Interviewer: The target is dihydrofolate reductase, with this sequence: MTGPELFLVFARAQNGVIGQNGRLPWHIPADLAHFKRLTMGTPMIMGRATYDSLPGVLPGRRHIVLTRDEDWSGEDAEIAHDFDSAIHLANAARIAVIGGADVFAQAMPLARRIEMTEVHRDFEGDVTMPAPPADEWEETGRTDCPEDGNRPAYSFVTLRRRA

The starting minibinder is: GEEEFFRAFKRGDFRAMYRFLRRKGVSRAEARLIARNFRRFYRKMVAAGEMERSEAYVLQEFENFLDLLEILFGVDFERIFR

Predicted starting complex, target first:
Amino acid sequence: MTGPELFLVFARAQNGVIGQNGRLPWHIPADLAHFKRLTMGTPMIMGRATYDSLPGVLPGRRHIVLTRDEDWSGEDAEIAHDFDSAIHLANAARIAVIGGADVFAQAMPLARRIEMTEVHRDFEGDVTMPAPPADEWEETGRTDCPEDGNRPAYSFVTLRRRA
Amino acid sequence: GEEEFFRAFKRGDFRAMYRFLRRKGVSRAEARLIARNFRRFYRKMVAAGEMERSEAYVLQEFENFLDLLEILFGVDFERIFR
């Protein structure tokens, strides 16, 4: 395999929702910790909306923001104006792609791994993603976590691109 | 502790939230980060009509956001609210 390993990181509800009003419609602390573990020490490619949704510059991770706006800047953000430039700017063996939906769509043809949290409940949301096609993506890992009080059941799922 | 911080959040008084954190020994940089994030969160809740929901709902969302800052930034709210 040539080039860096791009991997997508996202949580997706049973009905495909990945966001509502710039936030997740659920609260799963274990998934926040999971995201941190997956991305720590790895450059993160994201869109402007995703950057703006973060609670600030996340420690220990480079923030590469994909935008067409030549005048945009953000605190400790590295700016790229197309996806290929973002990959070159990242200059790393492994590169996380953390959203939003448009950036995921651009990354999908090039990505070799998906770290998806399946949230086992329907949620209302204004941003959705289709399930990764089963004929292109093989599940290679799964950790199932049962419902706990007010928190929905969820699973950490690793998908790898089929050969 | 937490009640005072929550009441400041509810009224949108982010300067009071900042001052609270400083009194608890949080550095200037970290206190500014936390207060700014609560301001952004508050604004999103207002835009979504969520600040008009029950006090129990607003408190739960506030506590969920404390968890988020704790996990992602390592903020020790247990110590701060002690």

Designer: All structures and outcomes here are computed predictions, not measurements.

Interviewer: Is binding lost with L72Y in the binder?

Designer: No, the prediction is a gain. On the binder's fourth helix, L72 rests against target P55 and L58. Tyrosine keeps both and reaches target L32, F35 and K36, so its ring probably fills this largely nonpolar patch better. Elsewhere, binder K44 gains hydrogen bonds to the target backbone at D52 and L54, and binder F65 settles against target P55 as binder N37 loses its hold there. This candidate becomes the template for further swaps.

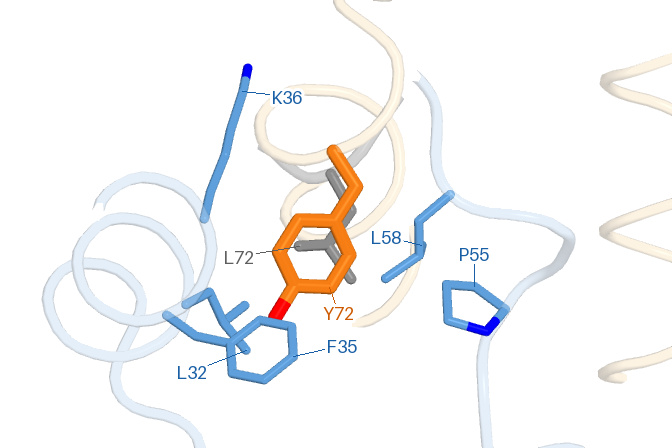
L72Y, with the old side chain gray, the new one orange, and target L32, F35, K36, P55 and L58 blue. The close-ups each come from a single predicted structure, whose polar contacts are dashed; a bond that most other predictions lack is treated as absent in the text.

Interviewer: If we swap in N37D, does the binder hold on any differently?

Designer: Yes, its predicted hold weakens. In the template, this third-helix asparagine only grazes target P55 and G56, and aspartate just grazes P55. Such faint contacts explain little, though a charge may be unwelcome beside that uncharged stretch of loop.

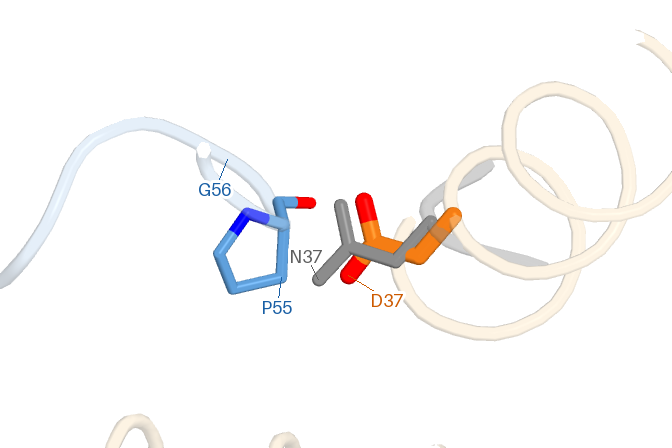
N37D beside target P55 and G56.

Interviewer: Does the D67S candidate hold on as well as the template?

Designer: No, it is predicted to hold less well. D67, on the fourth helix, lies against target H27 and hydrogen-bonds to it. Serine only brushes target H27 and P29, and seems too short to maintain the bond.

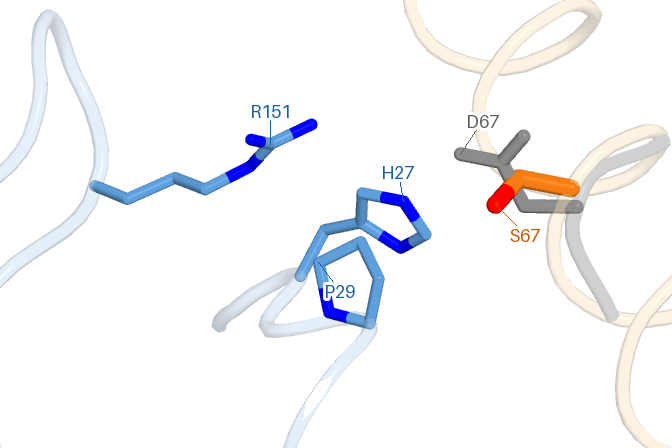
D67S with target H27, P29 and R151.

Interviewer: Is binding lost with I71T?

Designer: Yes, predicted binding falls sharply. On the fourth helix, I71 nestles against target P29, L32 and A33. Threonine keeps the backbone hydrogen bond to target K36 but no longer reaches P29, and its hydroxyl probably suits this nonpolar surface poorly.

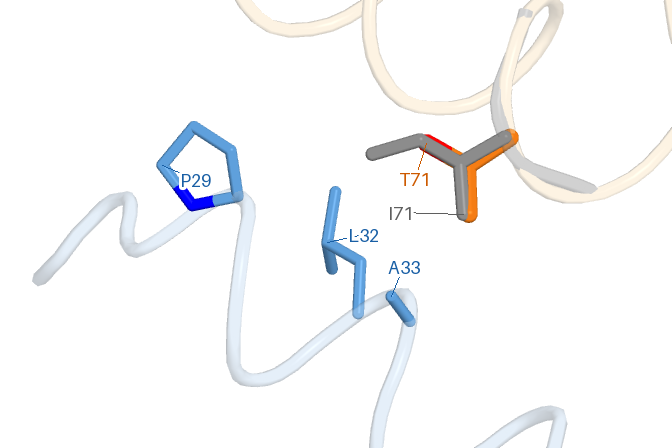
I71T against target P29, L32 and A33.

Interviewer: With I71V instead, does the hold change?

Designer: Yes, the modelled hold weakens, though less than with threonine. Valine also loses target P29 and keeps the rest. Since valine and threonine are similar in shape, the comparison suggests one cost for shorter reach and another for polarity.

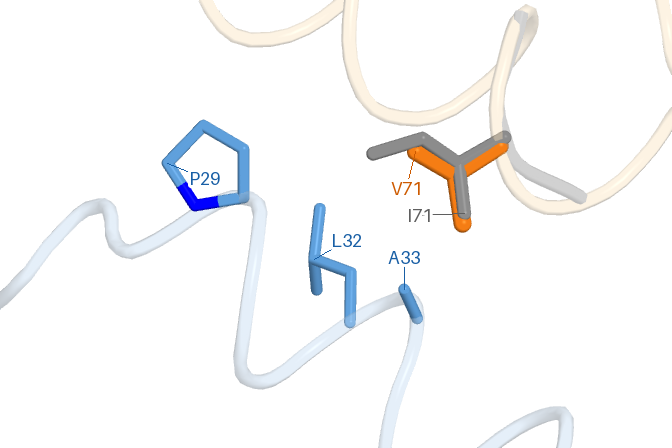
I71V against target P29, L32 and A33.

Interviewer: Does the binder still hold on as well with D67P?

Designer: No, far less well in the prediction. Proline touches target P29 but gives up H27, and binder K44 loses its hydrogen bond to target L54. Proline also lacks the backbone hydrogen a helix relies on, which may be why it fares worse than serine.

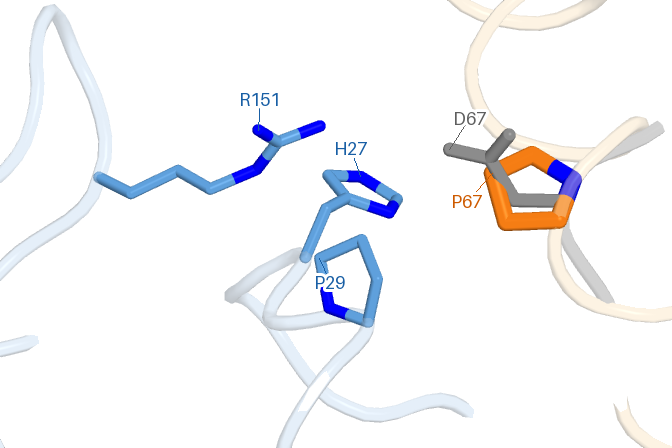
D67P with target H27, P29 and R151.

Interviewer: Is binding lost with F41A, E50D and E61Y together?

Designer: No, it is predicted to be preserved. All three sit near target R23. Alanine removes a glancing contact from the third helix, D50 keeps the salt bridge from a binder loop, and Y61 on the fourth helix trades a salt bridge for packing. Their separate effects could be small or could cancel. The template still carries only L72Y.

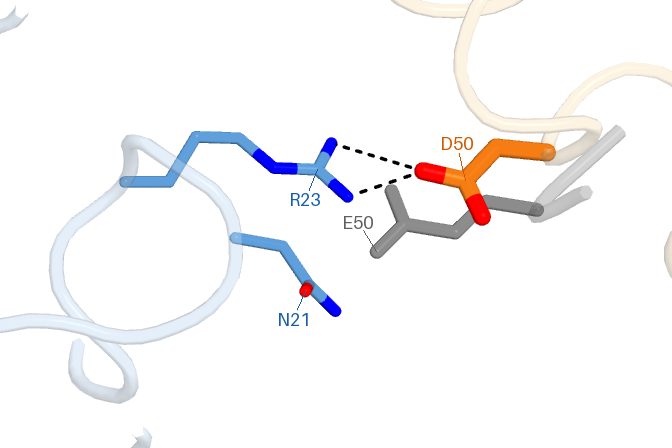
E50D near target N21 and R23.

Interviewer: If we swap in Y72R, does the binder hold on any differently?

Designer: Yes, its predicted hold is far weaker. The binder can't be placed reliably, so its new contacts are unknown. Arginine's charged tip is plausibly a poor substitute for a ring among target L32, F35 and L58, especially beside the target's positive K36.

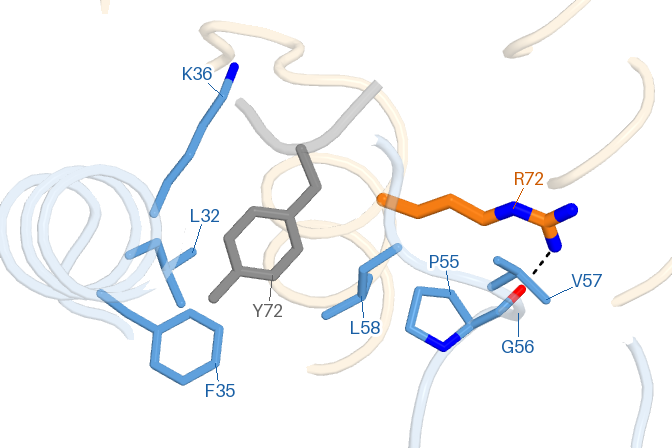
Y72R with target L32, F35, K36 and P55 through L58.

Interviewer: Does the I71H candidate hold on as well as the template?

Designer: No, computed binding is much poorer, and no dependable arrangement of the complex emerges. Histidine's polar ring presumably fits badly where isoleucine meets target P29, L32 and A33.

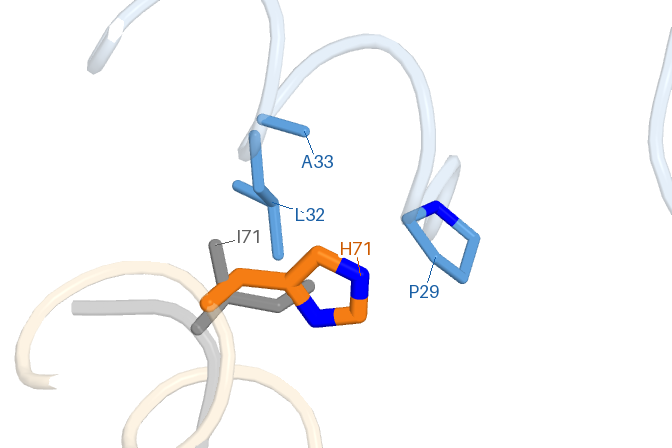
I71H with target P29, L32 and A33.

Interviewer: Is binding lost with Y72I?

Designer: Yes, predicted binding drops steeply. Where tyrosine sits snugly, isoleucine only skims target L32, K36, P55 and L58, along with P59 and R61, and misses F35. Being nonpolar is apparently not enough. Leucine does pack here, so isoleucine's branching next to the backbone may be the trouble.

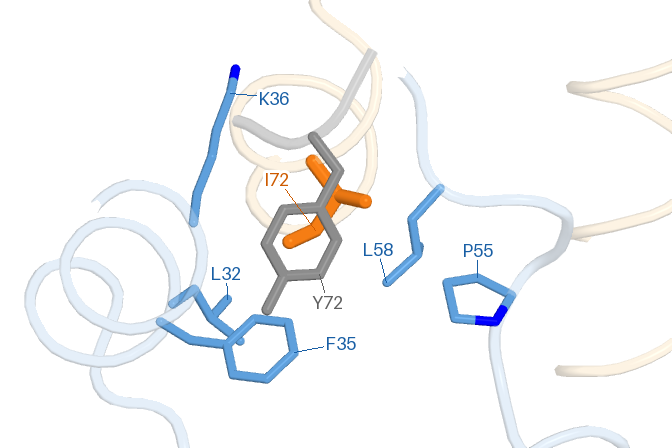
Y72I among target L32, F35, K36, P55 and L58.

Interviewer: Does swapping in N64R change the hold?

Designer: Not really, it is predicted to be much the same. Either side chain lies against target H27 from the fourth helix, suggesting some tolerance, although binder L68 loses contact with target P55. The template keeps N64.

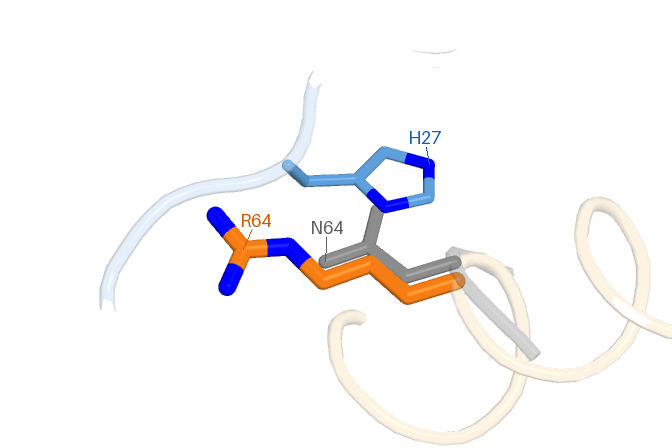
N64R beside target H27.

Interviewer: Does the binder still hold on as well with L68I?

Designer: Yes, and even better, by prediction. On the fourth helix, leucine touches target L32 and P55, while isoleucine keeps only P55, so the contacts don't explain the gain. This candidate, with L68I and L72Y, becomes the template.

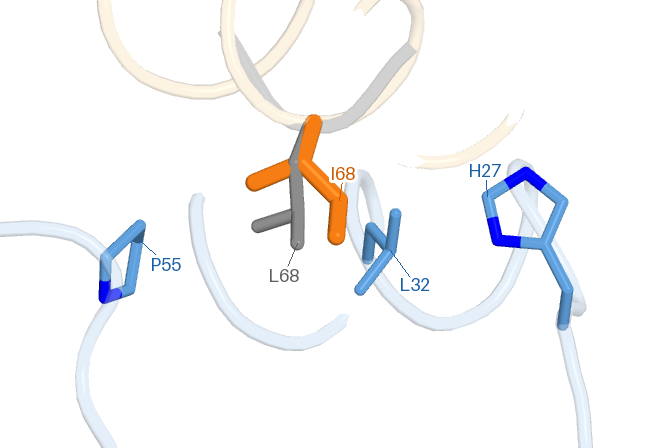
L68I with target H27, L32 and P55.

Interviewer: Is binding lost with F41W, A48I and F73P together?

Designer: Yes, predicted binding declines greatly, and the binder's placement becomes uncertain. In the template's third helix, F41 only grazes target R23 and A48 makes no lasting contact, while F73 on the fourth covers the target loop from P55 to P59. Proline removes that aromatic ring and may distort the helix, but the blame can't be assigned to one swap.

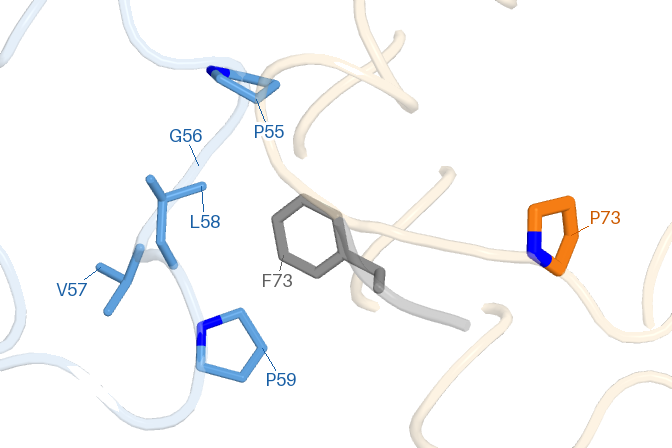
F73P, with the candidate laid onto the template's pose, beside target P55 through P59.

Interviewer: If we swap in F65I, is the hold any different?

Designer: Yes, the modelled hold loosens. F65 reaches from the fourth helix to target P55, and isoleucine apparently falls short. Binder N37 regains its packing and hydrogen bond at P55, but binder R40 and K44 lose bonds to the target backbone at Y51 and L54, respectively.

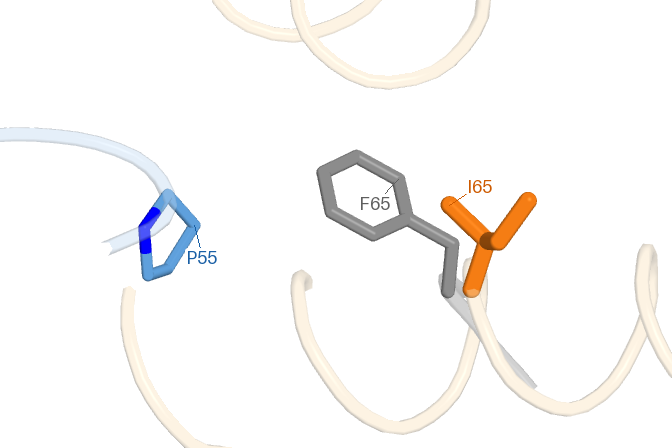
F65I near target P55.

Interviewer: With E61Y alone, does the binder hold on as well as before?

Designer: Yes, about as well in the prediction. Glutamate's salt bridge with target R23 gives way to tyrosine lying against it, and binder R40 loses its hydrogen bond to target L54. Aromatic rings often pair well with arginine, which may compensate. The template keeps E61.

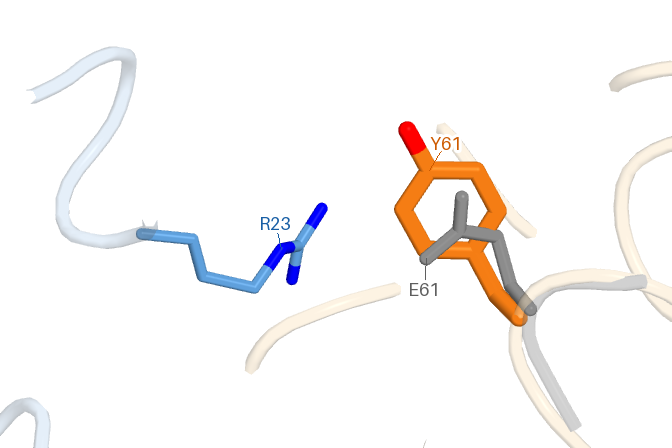
E61Y beside target R23.

Interviewer: Is binding lost with N37M, R43E and A48T together?

Designer: No, predicted binding improves. All are on the third helix. M37 rests on target P55, which asparagine only brushes, and T48 adds a contact with target N21. Position 43 has no lasting contact either way. Binder R40 and K44 lose their respective bonds to target Y51 and L54, and binder Y72 leaves P55. The new packing may outweigh those losses, though no swap can be credited alone. All three join the template.

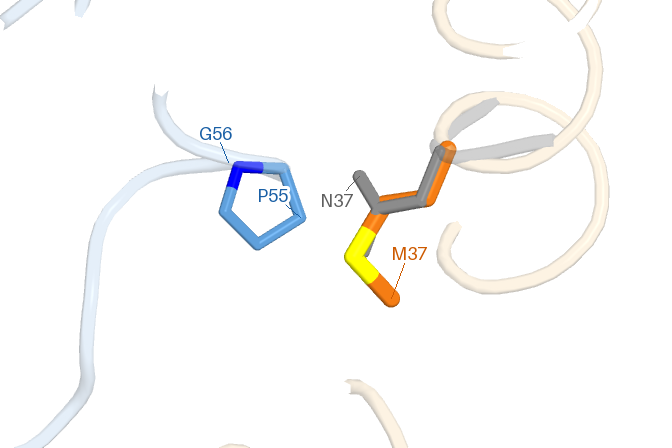
N37M beside target P55 and G56.

Interviewer: If we then swap in T48Q, does the hold change?

Designer: Not really, the computed hold is about the same. Glutamine hydrogen-bonds to the backbone of target N21 in place of threonine's packing, while binder E50 loses its salt bridge with target R23. The changes may offset each other, and T48 stays.

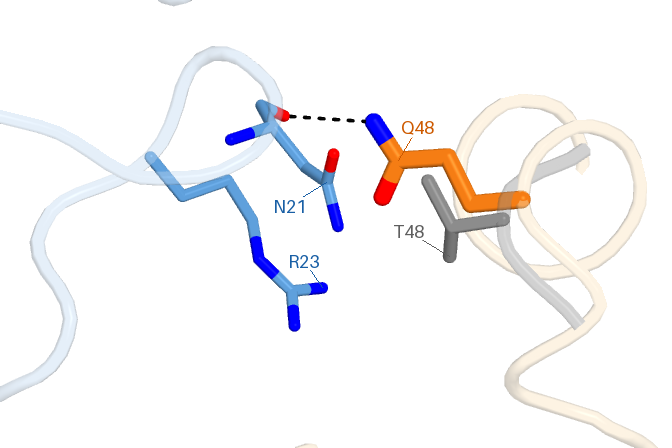
T48Q near target N21 and R23.

Interviewer: Does the F73L candidate hold on as well as the template?

Designer: No, it is predicted to hold far less well. Phenylalanine spans target P55, G56, V57, L58 and P59, whereas leucine meets only P59, and binder T48 also loses target N21. Binder M37, K44 and Y72 pick up contacts with target G56, L54 and P55, but these apparently can't replace the broad, flat ring.

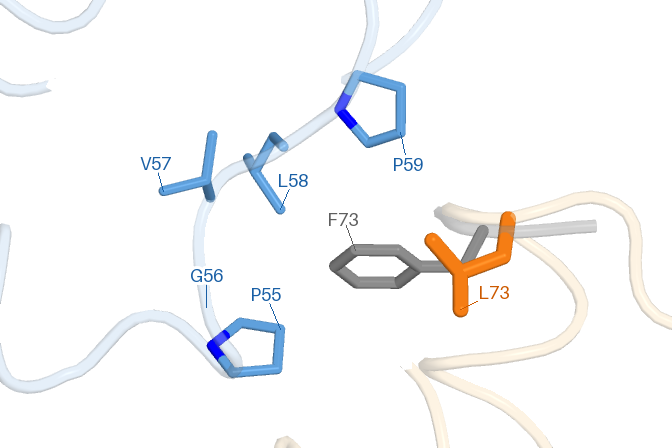
F73L along target P55 through P59.

Interviewer: Which design comes out best overall?

Designer: The template carrying N37M, R43E, A48T, L68I and L72Y, which has a confidently modelled interface and is predicted to bind far better than the start. Its sequence is: GEEEFFRAFKRGDFRAMYRFLRRKGVSRAEARLIARMFRRFYEKMVATGEMERSEAYVLQEFENFLDILEIYFGVDFERIFR

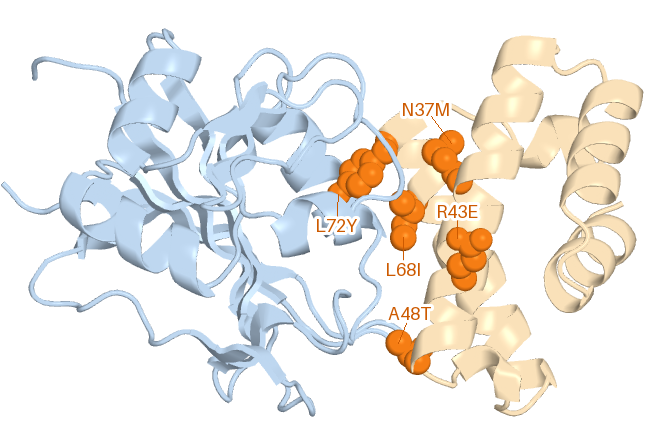
The final complex, with the target pale blue, the binder pale orange, and side chains that differ from the start as orange spheres.

Interviewer: So what does this target want from a binder?

Designer: The predictions chiefly favor well-fitted, largely nonpolar side chains on the binder's fourth helix. That means isoleucine at 71 against target P29, L32 and A33, tyrosine at 72 reaching target L32, F35, K36 and L58, and phenylalanine at 73 across the target's P55 to P59 loop. Beside target P55, they also favor phenylalanine at 65 and isoleucine at 68.

Around that core, they favor binder D67 hydrogen-bonding to target H27, and M37, E43 and T48 as a group. The best design also keeps binder R36 paired with target E75, and binder R40 and K44 bonded to the target backbone, though no swap tests these. There appears to be more freedom at binder positions 48, 61 and 64.

The predictions argue against shorter or more polar side chains at 71, arginine or isoleucine at 72, trading the rings at 65 and 73 for smaller branched side chains, aspartate at 37, and serine or proline at 67.